The cold shock protein CspC poses a problem of mixed chemistry. On one face of this bacterial protein, aromatic rings lie exposed on β-strands among lysines and acidic residues, so a binder must accommodate nonpolar and charged groups side by side.

Target sequence: MSQGTIKKLTEKGFGFIEGERGDIFFHSSAVEGEGYESLREGQKVEYTEGQGPKGARAENVKVLA

Starting nanobody (VHH) sequence: QVQLVESGGGLVQAGGSLRLSCAASGFTSDPELMGWYRQAPGKQRELVAAILGDGSIEYADFVEGRFTISRGNAKNTVYLQMNSLSVEDTAVYYCATVAYDSGGILNLYWGQGTQVTVSS

Co-folded model of the target and the binder:
């Protein structure tokens, strides 16, 4: 699991996390718990770094307590 | 189907400039993001700059005002003007876009990349 900070949230259901190795894209469907609409810029999150043909993106995005 | 074609990469001396271009086609609607990522050897692909659908612009912190992203008026073309280049900017630069596919699913698409090499 990696950690980062919500950098940008868009109205179209995607955003960016400022991670240890730079900014990483995430789709709203990757957000666990209360969901994308509950997120705020500046929140700390944990995530897994995705793989596959789509390139780098965050999965299993969870807000840290 | 979405296609992204990058151009403008090459070898440049430190302190120099390059302008990258990306021509995008195959969208069923306007892209929600057009931008640039880069990947240096042994590192992860990282955001450089993006223009979002609402017109806002995002730059990575390491850009520090040296790069400027812009969009062509009449087509899905995005440019990255890179000034004051240093050896640390050496990487493959990828055009990226976020757009809906024909099934209404939002996807992230990549080009094949263009090499930028900065020598001292």
């Amino acid at each position: 699991m990696s950690q980062g900070t919500i950098k940008k949230l868009t109205e179209k259901g995607f955003g960016f996390i400022e991670g240890e190795r730079g900014d990483i894209f995430f789709h709203s469907s990757a957000v666990e718990g209360e969901g994308y609409e509950s997120l705020r810029e500046g929140q700390k999150v944990e995530y897994t770094e995705g793989q596959g043909p789509k390139g780098a993106r965050a999965e299993n995005v969870k807000v840290l307590a | 189907q979405v296609q992204l074609v990058e151009s403008g990469g090459g070898l440049v001396q430190a302190g120099g400039s390059l302008r990258l271009s990306c021509a995008a086609s195959g969208f069923t609607s306007d892209p929600e993001l057009m931008g640039w990522y880069r990947q240096a050897p042994g590192k992860q692909r990282e955001l450089v700059a993006a223009i979002l659908g609402d017109g806002s612009i995002e730059y990575a912190d390491f850009v520090e005002g040296r790069f400027t992203i812009s969009r062509g008026n009449a087509k899905n073309t995005v440019y990255l003007q890179m000034n004051s280049l240093s050896v640390e900017d050496t990487a493959v630069y990828y055009c990226a876009t976020v757009a809906y596919d024909s099934g209404g699913i939002l996807n992230l698409y990549w080009g094949q990349g263009t090499q930028v090499t900065v020598s001292s």

All structures and binding outcomes were computed, and none was tested by experiment. Residues are numbered sequentially along each chain, not by an antibody scheme, and belong to the binder unless assigned to the target. Each candidate was made from and compared with the reference, the best design up to that point. The first reference was the starting nanobody, which had no reliable predicted placement on CspC.

## Candidate 1

Next to the reference, the p.Glu58Tyr + p.Asn107Gln variant was predicted to bind about equally well. Neither design settled convincingly on the target, so no contacts could be assigned to these CDR2 and CDR3 positions. The reference was kept.

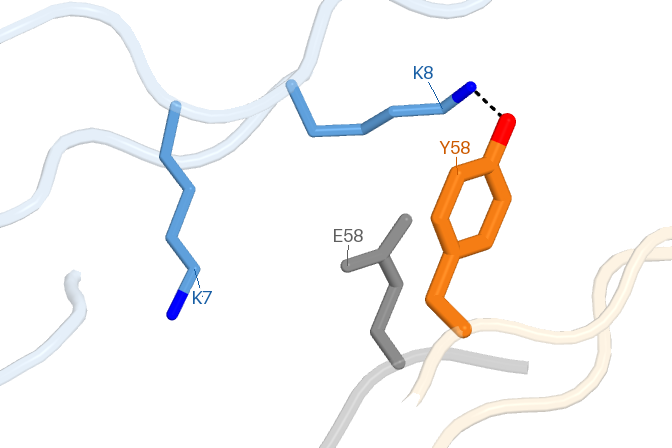
Substitution p.Glu58Tyr is shown with the old side chain in gray, the new one in orange, and target Lys7 and Lys8 in blue. Here and below, any dashes link polar atoms that lie close in one sampled model; the text follows the consensus of the predictions, so the two can differ.

## Candidate 2

Applied to the starting nanobody, p.Ser56Asp + p.Ile57Lys yielded a roughly equivalent predicted binder. Adding neighbouring opposite charges to CDR2 left the binding mode unresolved, and neither was retained.

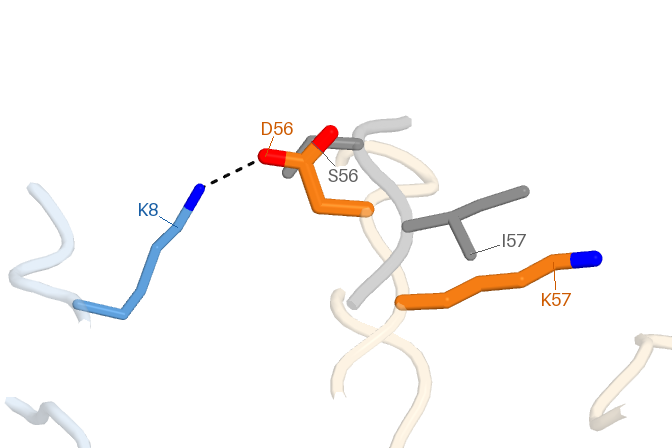
Substitutions p.Ser56Asp + p.Ile57Lys are shown with target Lys8.

## Candidate 3

The pair p.Glu32Tyr + p.Val98Tyr was expected to weaken binding and was discarded. With no dependable complex before or after tyrosines entered CDR1 and CDR3, contacts could not explain the decline.

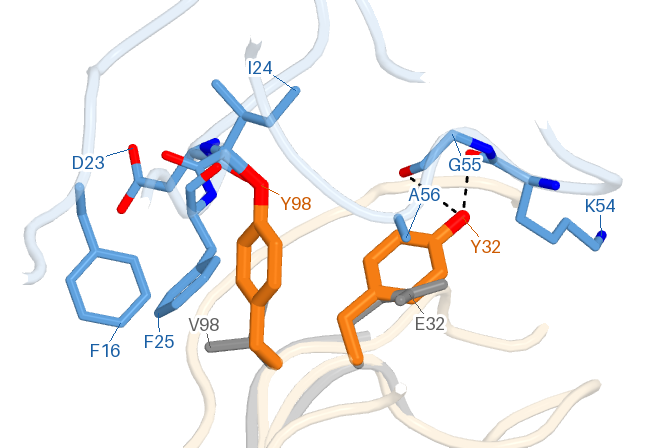
Substitutions p.Glu32Tyr + p.Val98Tyr are shown near target Phe16, Asp23, Phe25 and Lys54, with the old binder laid onto the new pose.

## Candidate 4

Grafting p.Leu52Phe + p.Glu58Leu onto the reference improved its predicted grip, and a defined complex emerged. In CDR2, Phe52 rested against target Lys8, Thr10, Phe14 and Phe16, while Leu58 met target Lys7 and Phe16. Nonpolar side chains plausibly suited these rings and the hydrocarbon stems of the lysines, although the two contributions could not be separated. This candidate became the reference.

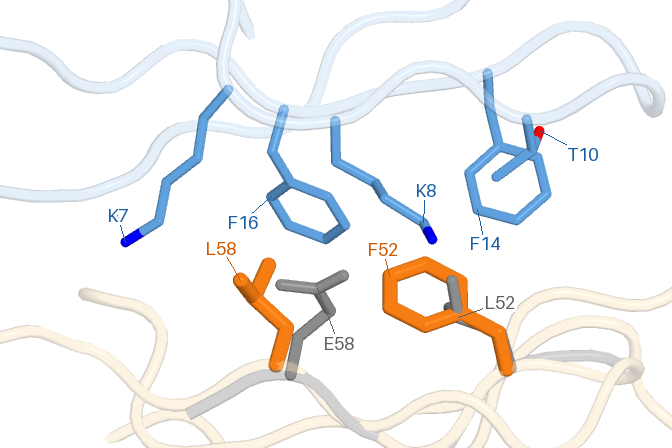
Substitutions p.Leu52Phe + p.Glu58Leu are shown with target Lys7, Lys8, Thr10, Phe14 and Phe16.

## Candidate 5

Compared with the new reference, the p.Phe52Trp + p.Leu106Arg variant was predicted to bind far worse. Leu106 in CDR3 had lain against target Phe14 and His27, adjoining the patch under Phe52, but the variant could not be placed reliably. A bulkier ring, a charge introduced near nonpolar surface, or both may have been responsible.

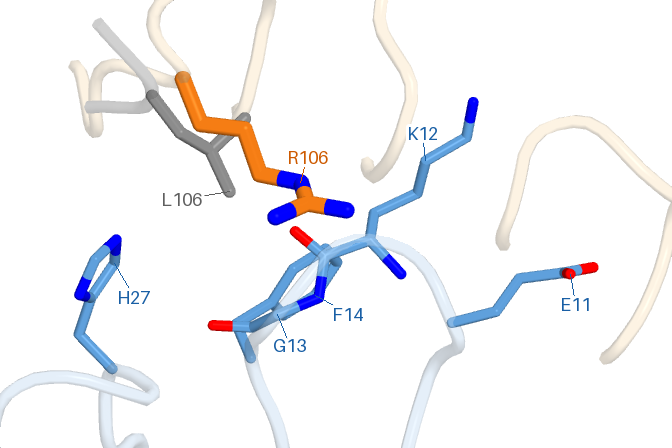
Substitution p.Leu106Arg is shown near target Lys12, Phe14 and His27, with the variant laid onto the earlier pose.

## Candidate 6

Introducing p.Glu32Lys + p.Tyr59Trp yielded a much looser predicted binder with no well-defined orientation. Glu32 had leaned on target Lys12 and Phe14, whereas Tyr59 in CDR2 had only grazed target Lys7 and Asp23. Reversing a charge beside a target lysine may have caused repulsion, though the tryptophan could also have contributed.

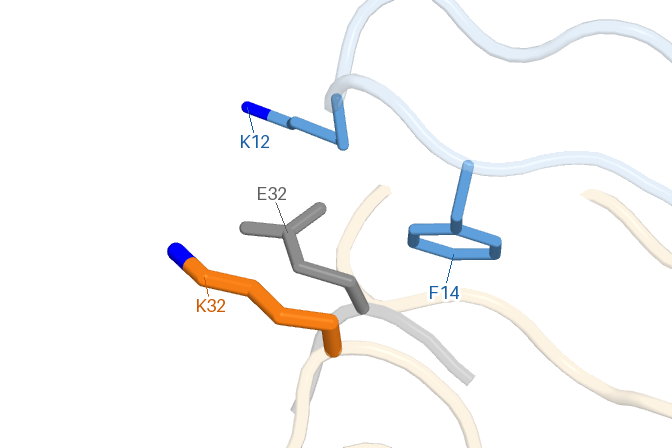
Substitution p.Glu32Lys is shown with target Lys12 and Phe14.

## Candidate 7

The CDR3 pair p.Val98Ile + p.Leu108Met was expected to improve binding. Like their predecessors, Ile98 contacted target Phe14 and Phe25, and Met108 contacted target Phe25. An extra methyl group and a more flexible chain may have fitted these rings more closely. Elsewhere, hydrogen bonds formed between the Tyr59 backbone and target Lys7 and between Tyr100 and the backbone of target Lys12, while one between Gln44 and target Glu49 disappeared. Both substitutions were carried forward.

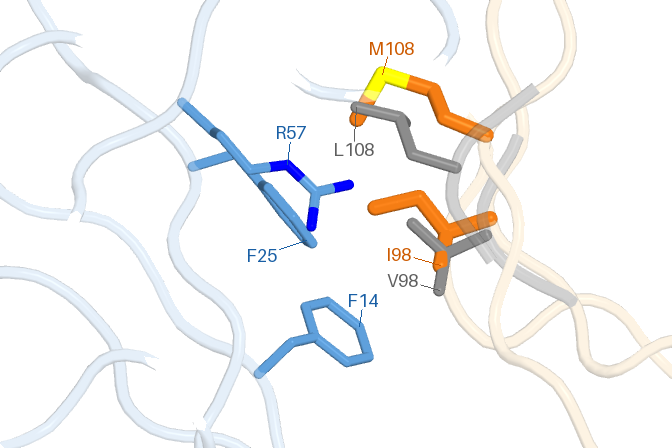
Substitutions p.Val98Ile + p.Leu108Met are shown with target Phe14, Phe25 and Arg57.

## Candidate 8

Adding p.Ile98Val + p.Tyr100Phe to the reference loosened its modelled hold. Val98 still reached target Phe14 but no longer Phe25. Phe100, lacking a hydroxyl, lay against target Lys12 instead of hydrogen bonding to its backbone. Either loss could have mattered, and the pair was dropped.

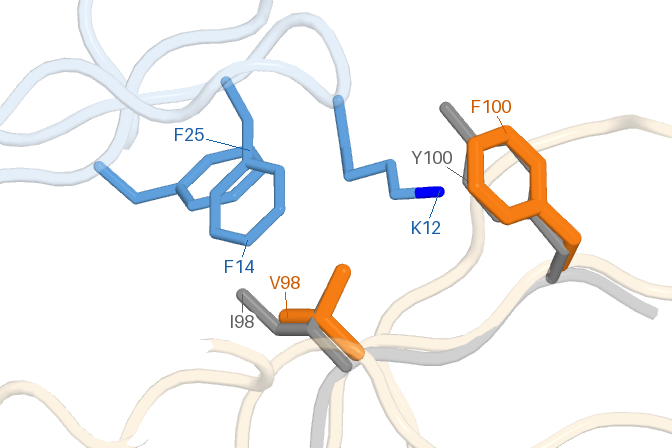
Substitutions p.Ile98Val + p.Tyr100Phe are shown with target Lys12, Phe14 and Phe25.

## Candidate 9

Relative to the reference, the p.Glu32Tyr + p.Tyr59Trp variant was computed to bind far worse. Glu32 had touched target Lys12 and Phe14, and the Tyr59 backbone had bonded to target Lys7, but no credible complex remained. Charge reversal was thus unnecessary for such a decline, although Trp59, shared with candidate 6, left the cause ambiguous.

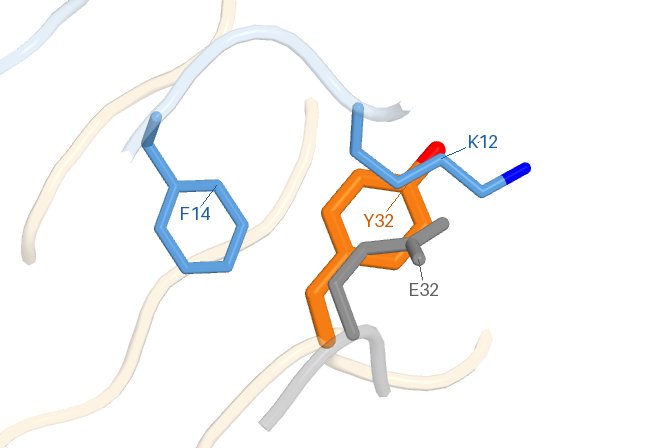
Substitution p.Glu32Tyr is shown with target Lys12 and Phe14.

## Candidate 10

Applied to the same reference, p.Glu32Phe + p.Phe52Met gave a much weaker predicted binder whose position on CspC was uncertain. Both original residues had contacted target Phe14. A new ring in CDR1 apparently could not make up for removing both the carboxylate there and the ring in CDR2.

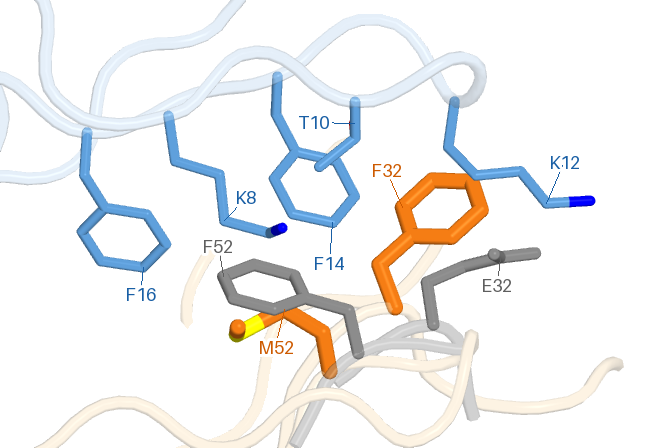
Substitutions p.Glu32Phe + p.Phe52Met are shown with target Lys8, Thr10, Lys12, Phe14 and Phe16.

## Candidate 11

The combination p.Phe52Leu + p.Ser56Asp was expected to weaken binding. Leu52 kept contact with target Lys8 but lost target Thr10, Phe14 and Phe16. Asp56 replaced the serine's hydrogen bond to target Lys8 with packing and a salt bridge, while target Lys7 lost its contact with Leu58 and its salt bridge with Asp61. The new ion pair seemingly did not offset these losses.

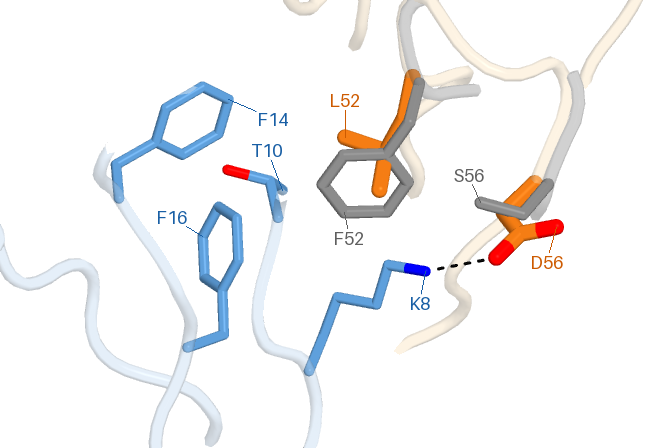
Substitutions p.Phe52Leu + p.Ser56Asp are shown with target Lys8, Thr10, Phe14 and Phe16.

## Candidate 12

Grafting p.Phe52Trp + p.Tyr100Asn onto the reference greatly loosened its predicted grip. Phe52 had covered target Phe14 and Phe16, and Tyr100 had bonded to the backbone of target Lys12, but the variant gave no trustworthy arrangement. As in candidate 5, tryptophan may have been too large, though a second substitution again confounded the result.

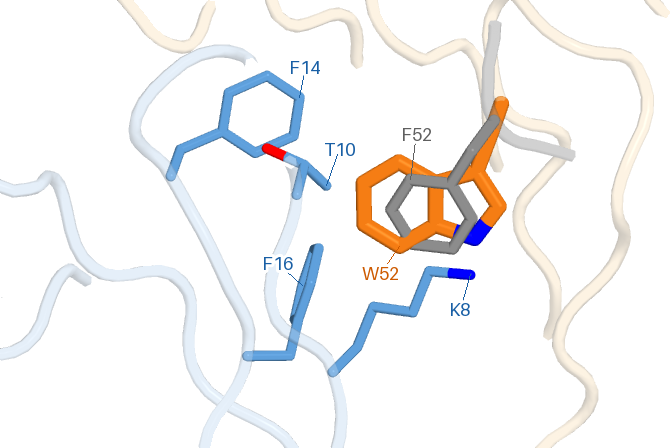
Substitution p.Phe52Trp is shown with target Lys8, Thr10, Phe14 and Phe16.

## Candidate 13

Beside the reference, the p.Glu32Leu + p.Leu58Ser variant was predicted to bind far worse, and it lacked a clear binding mode. Leu58 had sat against target Lys7 and Lys8, whose stems a small polar serine would probably cover poorly. Leu32 also removed the negative charge next to target Lys12.

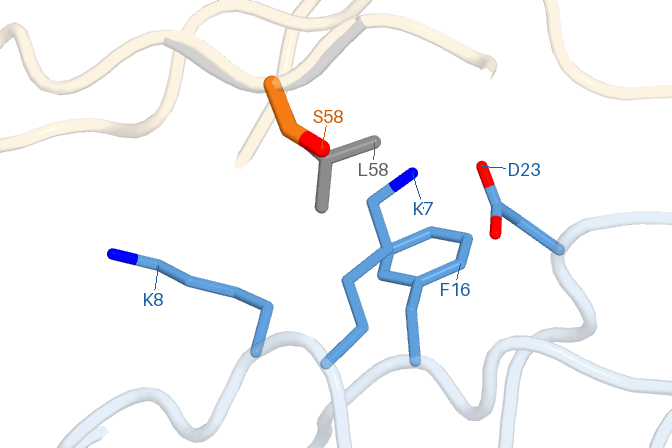
Substitution p.Leu58Ser is shown near target Lys7, Lys8, Phe16 and Asp23, with the variant laid onto the earlier pose.

## Candidate 14

Introducing p.Asp54Glu + p.Leu106Phe produced a looser predicted binder. In CDR2, Glu54 formed a salt bridge with target Lys8, which Asp54 had scarcely reached. Phe106 kept the leucine's contacts with target Phe14 and His27, but Tyr100 lost its hydrogen bond to the backbone of target Lys12. The larger ring may have shifted CDR3, although its effect was not isolated.

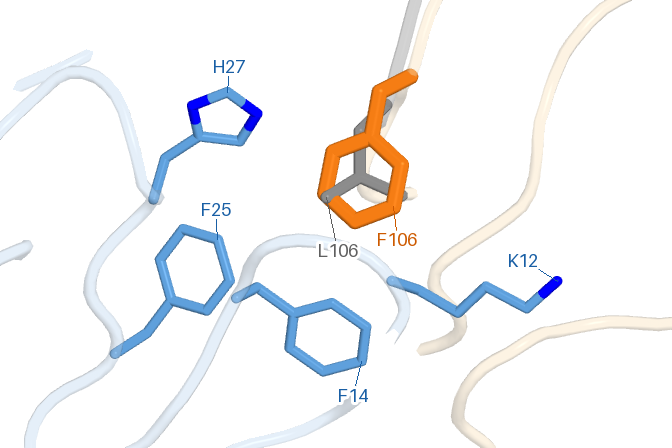
Substitution p.Leu106Phe is shown with target Lys12, Phe14, Phe25 and His27.

## Candidate 15

The pair p.Phe52Val + p.Leu106Val was expected to weaken binding severely. In place of the broad contact made by Phe52, Val52 only brushed target Thr10 and Phe14. Val106 kept target His27 but exchanged target Phe14 for Phe25. Asp54 gained a salt bridge to target Lys8, while Leu58 and Asp61 lost their interactions with target Lys7. The shorter side chains probably left the aromatic surface poorly covered.

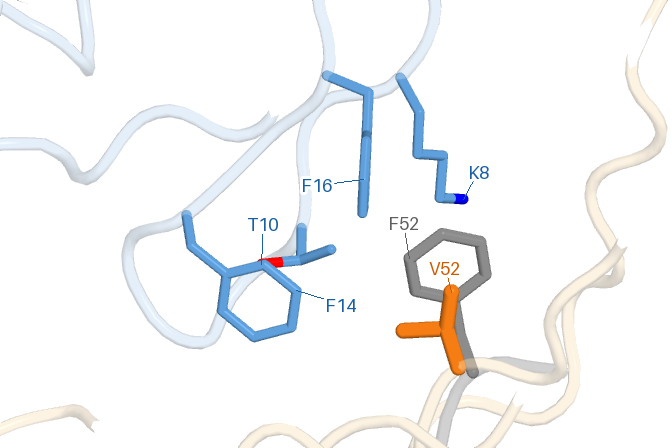
Substitution p.Phe52Val is shown with target Lys8, Thr10, Phe14 and Phe16.

## Candidate 16

Adding p.Pro31Leu + p.Ser56Asp to the reference left its modelled grip about the same, and the pair was not adopted. Neither residue at position 31 in CDR1 made lasting contact. Asp56 again traded a hydrogen bond for packing and a salt bridge with target Lys8, which Asp54 also bridged. Such ion pairs may barely repay the cost of shedding water. The result suggested that Leu52 had been the main liability in candidate 11.

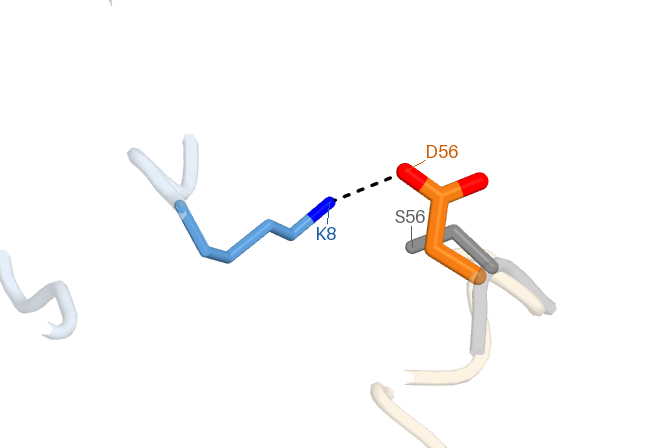
Substitution p.Ser56Asp is shown with target Lys8.

## Candidate 17

Next to the reference, the p.Pro31Leu + p.Tyr100Phe variant was predicted to bind better, and both substitutions were kept. Leu31, like the proline, had no persistent target contact. Phe100 rested on target Lys12 in place of the hydrogen bond to its backbone, and Asp54 gained a salt bridge to target Lys8. The hydroxyl was therefore dispensable here, hinting that Val98 had hurt candidate 8. The contacts did not establish which substitution brought the gain.

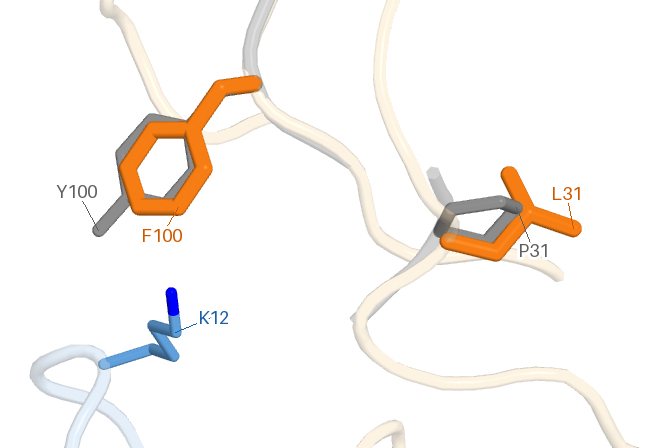
Substitutions p.Pro31Leu + p.Tyr100Phe are shown with target Lys12.

## The resulting design

Candidate 17 was the best design overall, carrying p.Pro31Leu + p.Leu52Phe + p.Glu58Leu + p.Val98Ile + p.Tyr100Phe + p.Leu108Met. It was predicted to bind far better than the starting nanobody, although its interface was modelled with only moderate confidence.

Final sequence: QVQLVESGGGLVQAGGSLRLSCAASGFTSDLELMGWYRQAPGKQRELVAAIFGDGSILYADFVEGRFTISRGNAKNTVYLQMNSLSVEDTAVYYCATIAFDSGGILNMYWGQGTQVTVSS

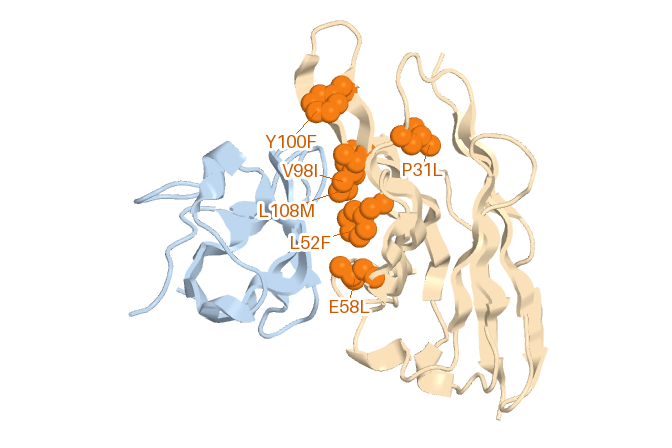
The final complex is shown with the target in pale blue, the binder in pale orange, and side chains that differ from the start as orange spheres.

The predictions favored closely fitted nonpolar side chains over the target's aromatic strands. Phe52 and Leu33 covered target Phe14 and Phe16, with Leu58 and framework Leu47 also reaching the latter. From CDR3, Ile98, Leu106 and Met108 together covered target Phe14, Phe25 and His27, while Phe100 lay against target Lys12.

Around this core, the favored design offered acidic or polar partners to the target's basic residues. Glu32 formed a salt bridge with target Lys12, and Asp54 and Ser56 engaged target Lys8. The Tyr59 backbone and framework Asp61 held target Lys7, although Asp61 also lay near the like charge of target Glu18. Framework Gln44 hydrogen bonded to target Arg21.

Because substitutions always came in pairs, preferences at single positions remained inferences. The predictions disfavored every candidate that replaced Phe52 with tryptophan or a non-aromatic residue, removed Glu32, replaced Leu106, shortened Leu58 or Ile98, or introduced Trp59. Extra salt bridges to target Lys8 did not rescue candidates with poorer packing. Overall, they favored phenylalanine at 52, medium-sized aliphatic side chains at 58, 98, 106 and 108, an aromatic ring at 100, and glutamate at 32.